Client: The target is a TY-Chap N-terminal domain-containing protein from Nocardia: MTEWARLSTGLAAEMMRLGAGSVLRIGEDRAESPRFAQLRQLDDRIWAELVGDRWLSPAAGAGDDGARMLRAAGWQPPNADHADNWWIEWSWPLPSARYRELAAMIVDGLRDAFGIPDPSALSYVAWDEGDGNRPLELPALGLARQN

The starting minibinder is: MTIKEALEKAIKIARKLLPKSKFEIIKKEQNGITVFYVFPEDSNDPYFLAYLYEDGEIEIYIDEVER

A model of the two together, with the target as the first chain:
Amino acid sequence: MTEWARLSTGLAAEMMRLGAGSVLRIGEDRAESPRFAQLRQLDDRIWAELVGDRWLSPAAGAGDDGARMLRAAGWQPPNADHADNWWIEWSWPLPSARYRELAAMIVDGLRDAFGIPDPSALSYVAWDEGDGNRPLELPALGLARQN
Amino acid sequence: MTIKEALEKAIKIARKLLPKSKFEIIKKEQNGITVFYVFPEDSNDPYFLAYLYEDGEIEIYIDEVER
């Protein structure tokens, strides 16, 4: 199992544990133009986003090739309603297979569309908006937690 | 059906599907629905899902495919 595959498996497991109000951001920690994914577990759906090129320097963006990959994978294109980010919004409840699918789409997007070379370049932050923004620990990710 | 009865049913199903594995069952309650996820110690596959709706109805789905 590759390091990217370990991240995908761990992300799926952590998403299944997240309660309503939970937010998770996975991204580059020290880049001037950081690439990231963000997801939010709600009562009735899960939102996932990948940063849109509008927010990135040209060198960091997915570009035309990355955009084609993201669309082919099933990501919806950036629009104003989703902060000009790529987005997926699926109804909850979800079977575990759908959580695994979403995790793979997130991780493949970071790896293939953005060209991030190694999960060690990534860190995470997570919190519960429904509980005073209480920080959450997600050890199955195998990533460092940001401040 | 109560949440306790649904959990007992989910455990029985998990034992039939995963007779040699250790597993954890995670309960998630949202939007009037209770869901049980199975985490086998040695794999995230197979997972299964049991819904308990507000009217006491239960549905069982079993994850079948690794991606």

Where do they meet?

Consultant: The binder's strands cover target M16, R17, W92 and Y99, while its loops reach target D43 and R100. All structures and outcomes here are computed and await experimental testing.

Client: The first trial is Q to R at position 30. Binder Q30 hydrogen-bonds to the backbone of target A20, L42 and D43.

Consultant: Predicted affinity falls sharply, and no reliable pose emerges. Arginine is probably too long for that loop niche.

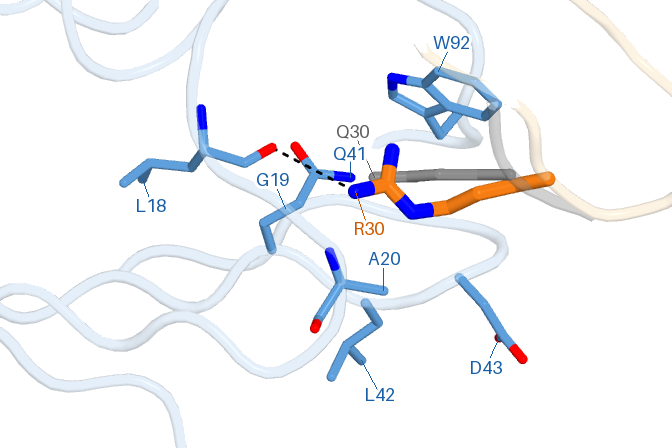
Q to R at position 30 near target A20, L42 and D43, with the old side chain gray, the new orange and the target blue. Throughout, dashed lines are the polar contacts of just the one model drawn; the text counts only contacts that most of the models share.

Client: What about R to K at position 67, which has no lasting target contact?

Consultant: Predicted affinity is essentially unchanged, so R67 stays. Lysine also remains free, although binder D63 loses some contacts.

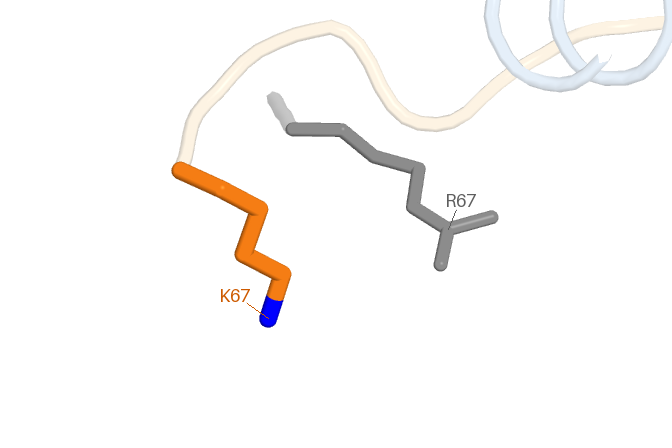
R to K at position 67, with the old binder overlaid on the new pose and no target residue nearby.

Client: And L to K at position 49, a strand residue without a steady partner?

Consultant: This is expected to hurt badly. The pose becomes uncertain, perhaps because a charge is poorly tolerated near target P95.

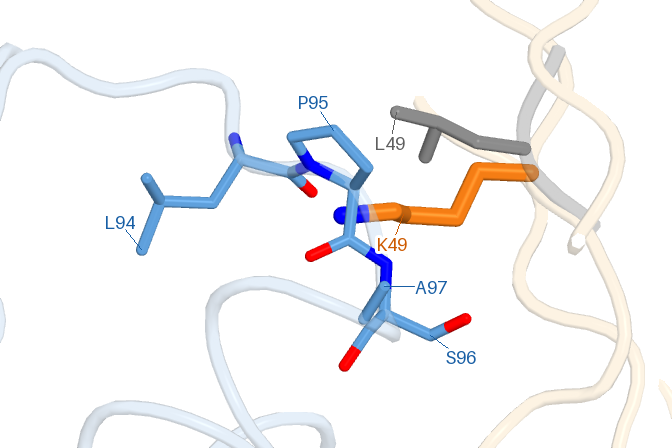
L to K at position 49, overlaid on the earlier pose near target P95 and S96.

Client: Next come I to V at position 26, L to T at position 49 and Y to F at position 51. Only I26 grazes the target, at R17.

Consultant: Predicted affinity rises greatly, making this the incumbent, the design that new substitutions build on. V26 rests against target R17, T49 touches target P95 and hydrogen-bonds to S96, and F51 covers target P93 through P95. Matching both polar and nonpolar groups plausibly helps, but the credit cannot be divided.

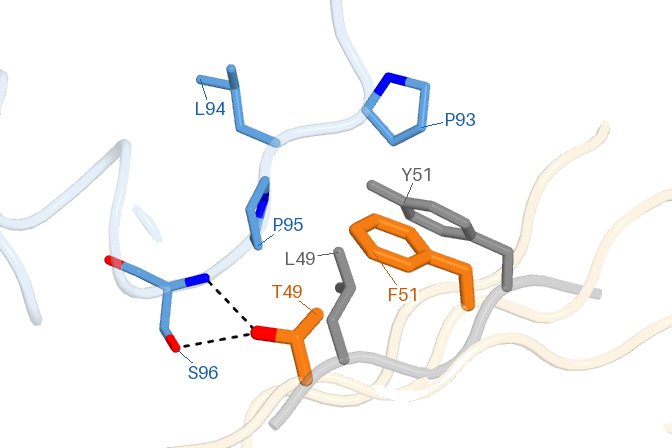
L to T at position 49 and Y to F at position 51, beside target P93 through S96.

Client: What of Q to A at position 30, I to T at position 33 and F to Y at position 51? Q30 bonds to target backbone, I33 touches target W92 and P93, and F51 covers target P93 through P95.

Consultant: Together they are expected to reduce affinity greatly. A30 loses the hydrogen bonds, T33 loses target W92 and Y51 loses target L94. Any of these could matter.

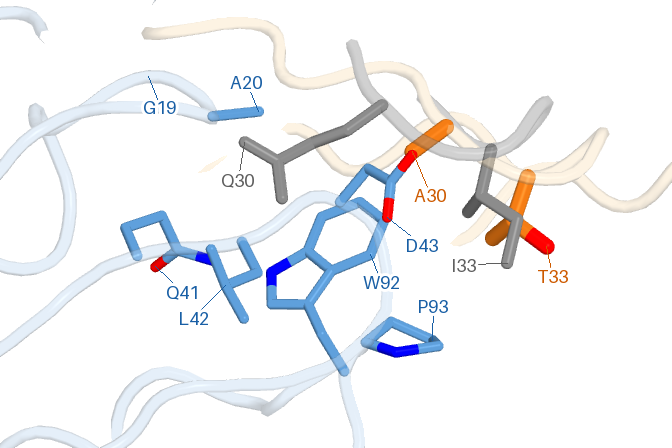
Q to A at position 30 and I to T at position 33, near target D43, W92 and P93.

Client: How about I to E at position 33, Y to V at position 37 and Y to L at position 47? I33 meets target W92, and both tyrosines meet target M16 and S96.

Consultant: Predicted affinity falls steeply, leaving no dependable pose. Removing two rings while adding charge probably suits this largely nonpolar surface poorly.

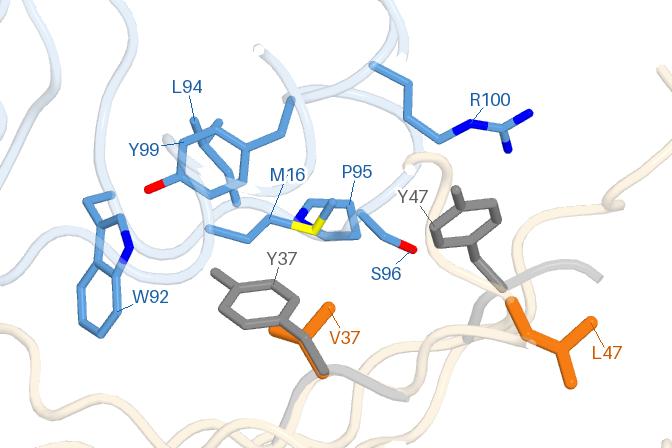
Y to V at position 37 and Y to L at position 47, overlaid on the earlier pose near target M16 and S96.

Client: And K to V at position 28 with Y to L at position 37? K28 bonds to target Q41, Y99 and the backbone of M15, M16 and L18. Y37 bonds to target L94's backbone.

Consultant: The pair is expected to hurt severely. The binder's placement is unclear, possibly because neither new side chain can donate those hydrogen bonds.

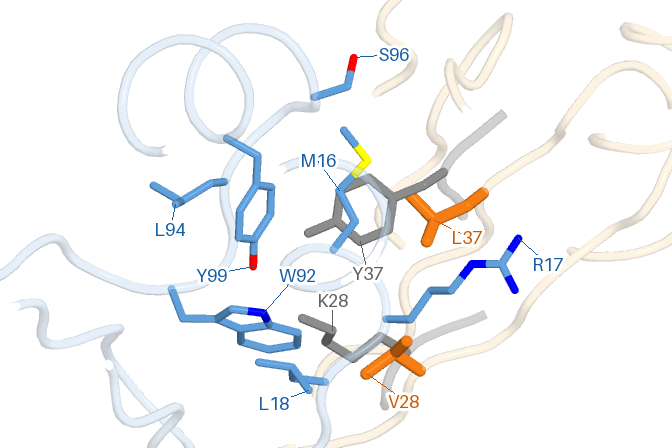
K to V at position 28 and Y to L at position 37, near target M16, L94 and Y99.

Client: What about I to K at position 33 alone, against target W92 and P93?

Consultant: Predicted affinity falls. Lysine keeps both contacts, but binder Y47 and D63 no longer press against target S96. Branched, uncharged isoleucine may suit those rings better.

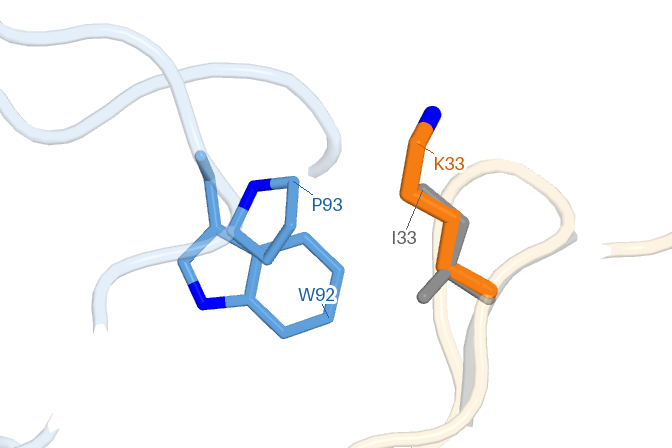
I to K at position 33, beside target W92 and P93.

Client: Then K to S at position 28 and T to V at position 49? Their hydrogen-bond partners include target M16 and S96, respectively.

Consultant: Expected affinity drops a long way, with no trustworthy pose. Serine probably lacks lysine's reach, and valine has no hydroxyl.

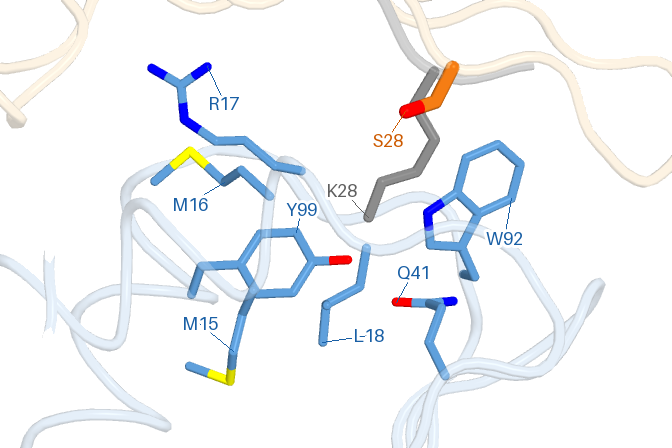
K to S at position 28, near target M15, M16, L18, Q41 and Y99.

Client: And A to L at position 50, which has no steady target partner?

Consultant: This is expected to enhance affinity and joins the incumbent. L50 has no steady partner either, so the contacts do not explain the gain.

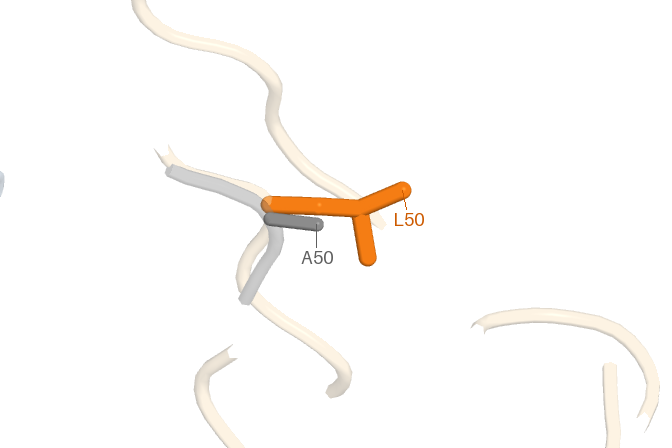
A to L at position 50, with no target residue nearby.

Client: What about D to F at position 63? D63 hydrogen-bonds to target S96 and A97 and forms a salt bridge with R100.

Consultant: Predicted affinity falls heavily. Phenylalanine lies against target P95 and A97, which apparently cannot repay the lost polar interactions.

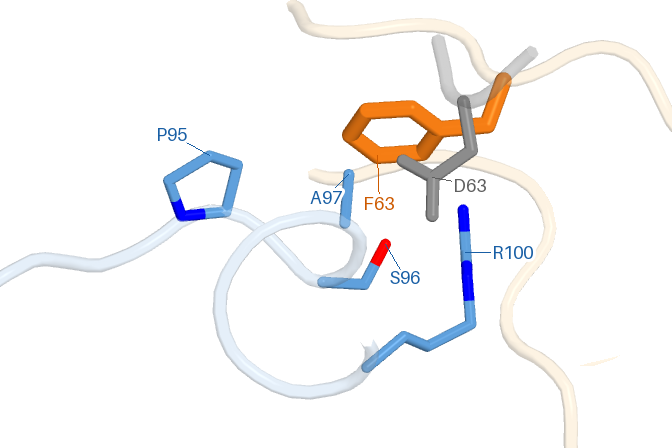
D to F at position 63, near target P95, A97 and R100.

Client: Next are V to Q at position 35, Y to D at position 61 and D to E at position 63. The originals contact target W92, P95 and R100, respectively.

Consultant: They are expected to hurt greatly, and the pose is unresolved. Polar replacements may spoil the nonpolar contacts, while glutamate's own effect is unknown.

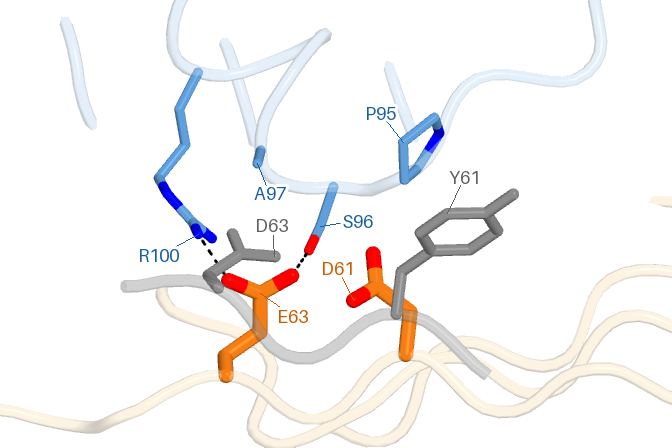
D to E at position 63 and Y to D at position 61, near target P95 and R100.

Client: And Y to F at position 47? In the incumbent, Y47 leans on target R100.

Consultant: Predicted affinity falls sharply. F47 has no steady contact, binder N44 and P46 gain some, and binder D63 loses target A97. The hydroxyl may help position this binder loop.

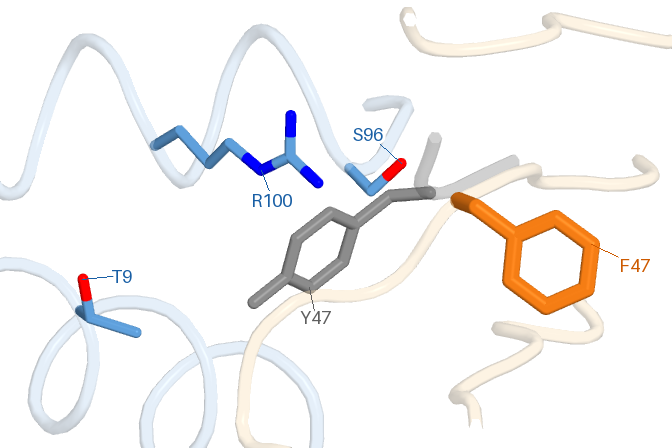
Y to F at position 47, near target T9, S96 and R100.

Client: How about F to M at position 39 with D to H at position 63? F39 touches target A13 and M16, while D63 pairs with target R100.

Consultant: These are expected to reduce affinity. M39 keeps both contacts, whereas H63 retains only packing against target A97, making its lost polar bonds the likelier cause.

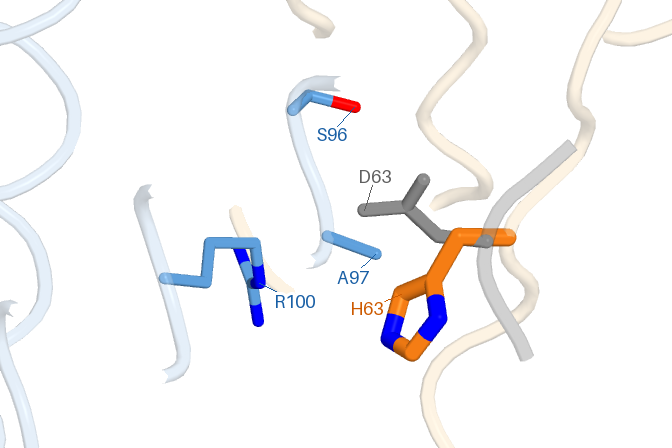
D to H at position 63, near target S96, A97 and R100.

Client: What of N to F at position 31, a loop residue touching target D43?

Consultant: Predicted affinity holds about level, so N31 stays. The ring also reaches target D44 and W92, but extra contact need not add strength.

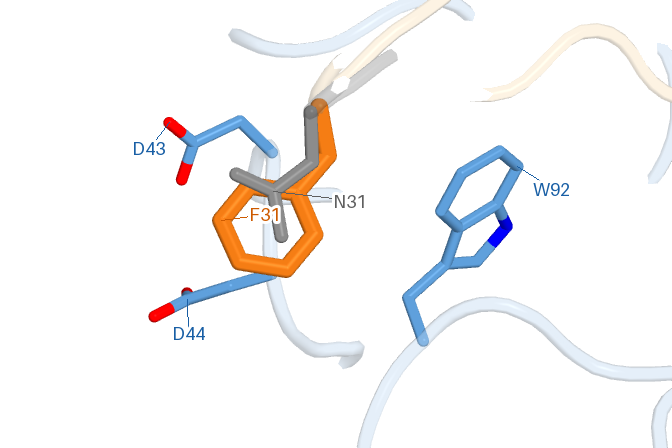
N to F at position 31, beside target D43, D44 and W92.

Client: And F to I at position 39 with S to P at position 43? F39 sits on target A13 and M16, and binder S43 only brushes target M1.

Consultant: The pair is expected to help and is kept. I39 preserves both contacts, while P43 settles against target M1 and T9. Proline may stiffen the loop, though neither substitution is tested alone.

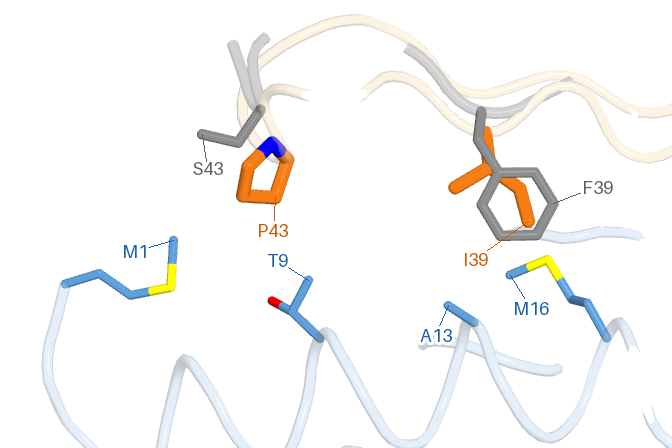
F to I at position 39 and S to P at position 43, near target M1, T9, A13 and M16.

Client: Which design comes out best overall?

Consultant: The one carrying V26, I39, P43, T49, L50 and F51, with predicted affinity far above the start: MTIKEALEKAIKIARKLLPKSKFEIVKKEQNGITVFYVIPEDPNDPYFTLFLYEDGEIEIYIDEVER

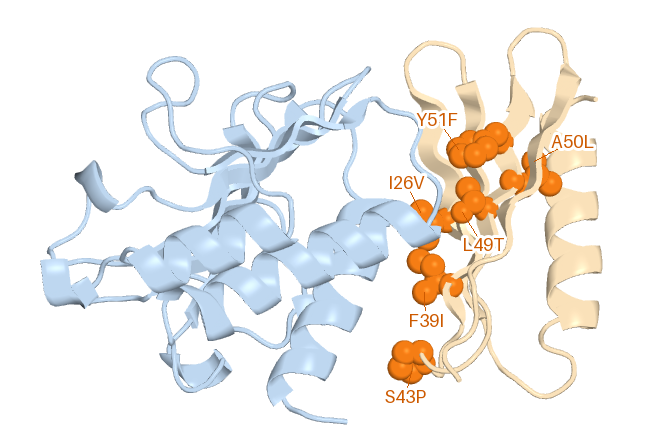
The final complex, with the target pale blue, the binder pale orange and substituted side chains as orange spheres.

Client: So what does this target want from a binder?

Consultant: The predictions favor polar anchors around a nonpolar center. Binder K28 and Q30 supply hydrogen bonds to target backbone, T49 offers a hydroxyl to target S96, and D63 sets a negative charge against target R100. Between them, hydrophobic I33, V35, F51 and Y61 cover target W92 through P95, while Y37, I39 and Y47 surround target M16.

Single substitutions support keeping binder Q30, I33, Y47, L50 and D63, whereas evidence for the other positions comes mainly from combinations. The predictions discourage lysine at 33 or 49, arginine at 30, removing the hydroxyl at 47, and trading the salt bridge at 63 for an aromatic ring.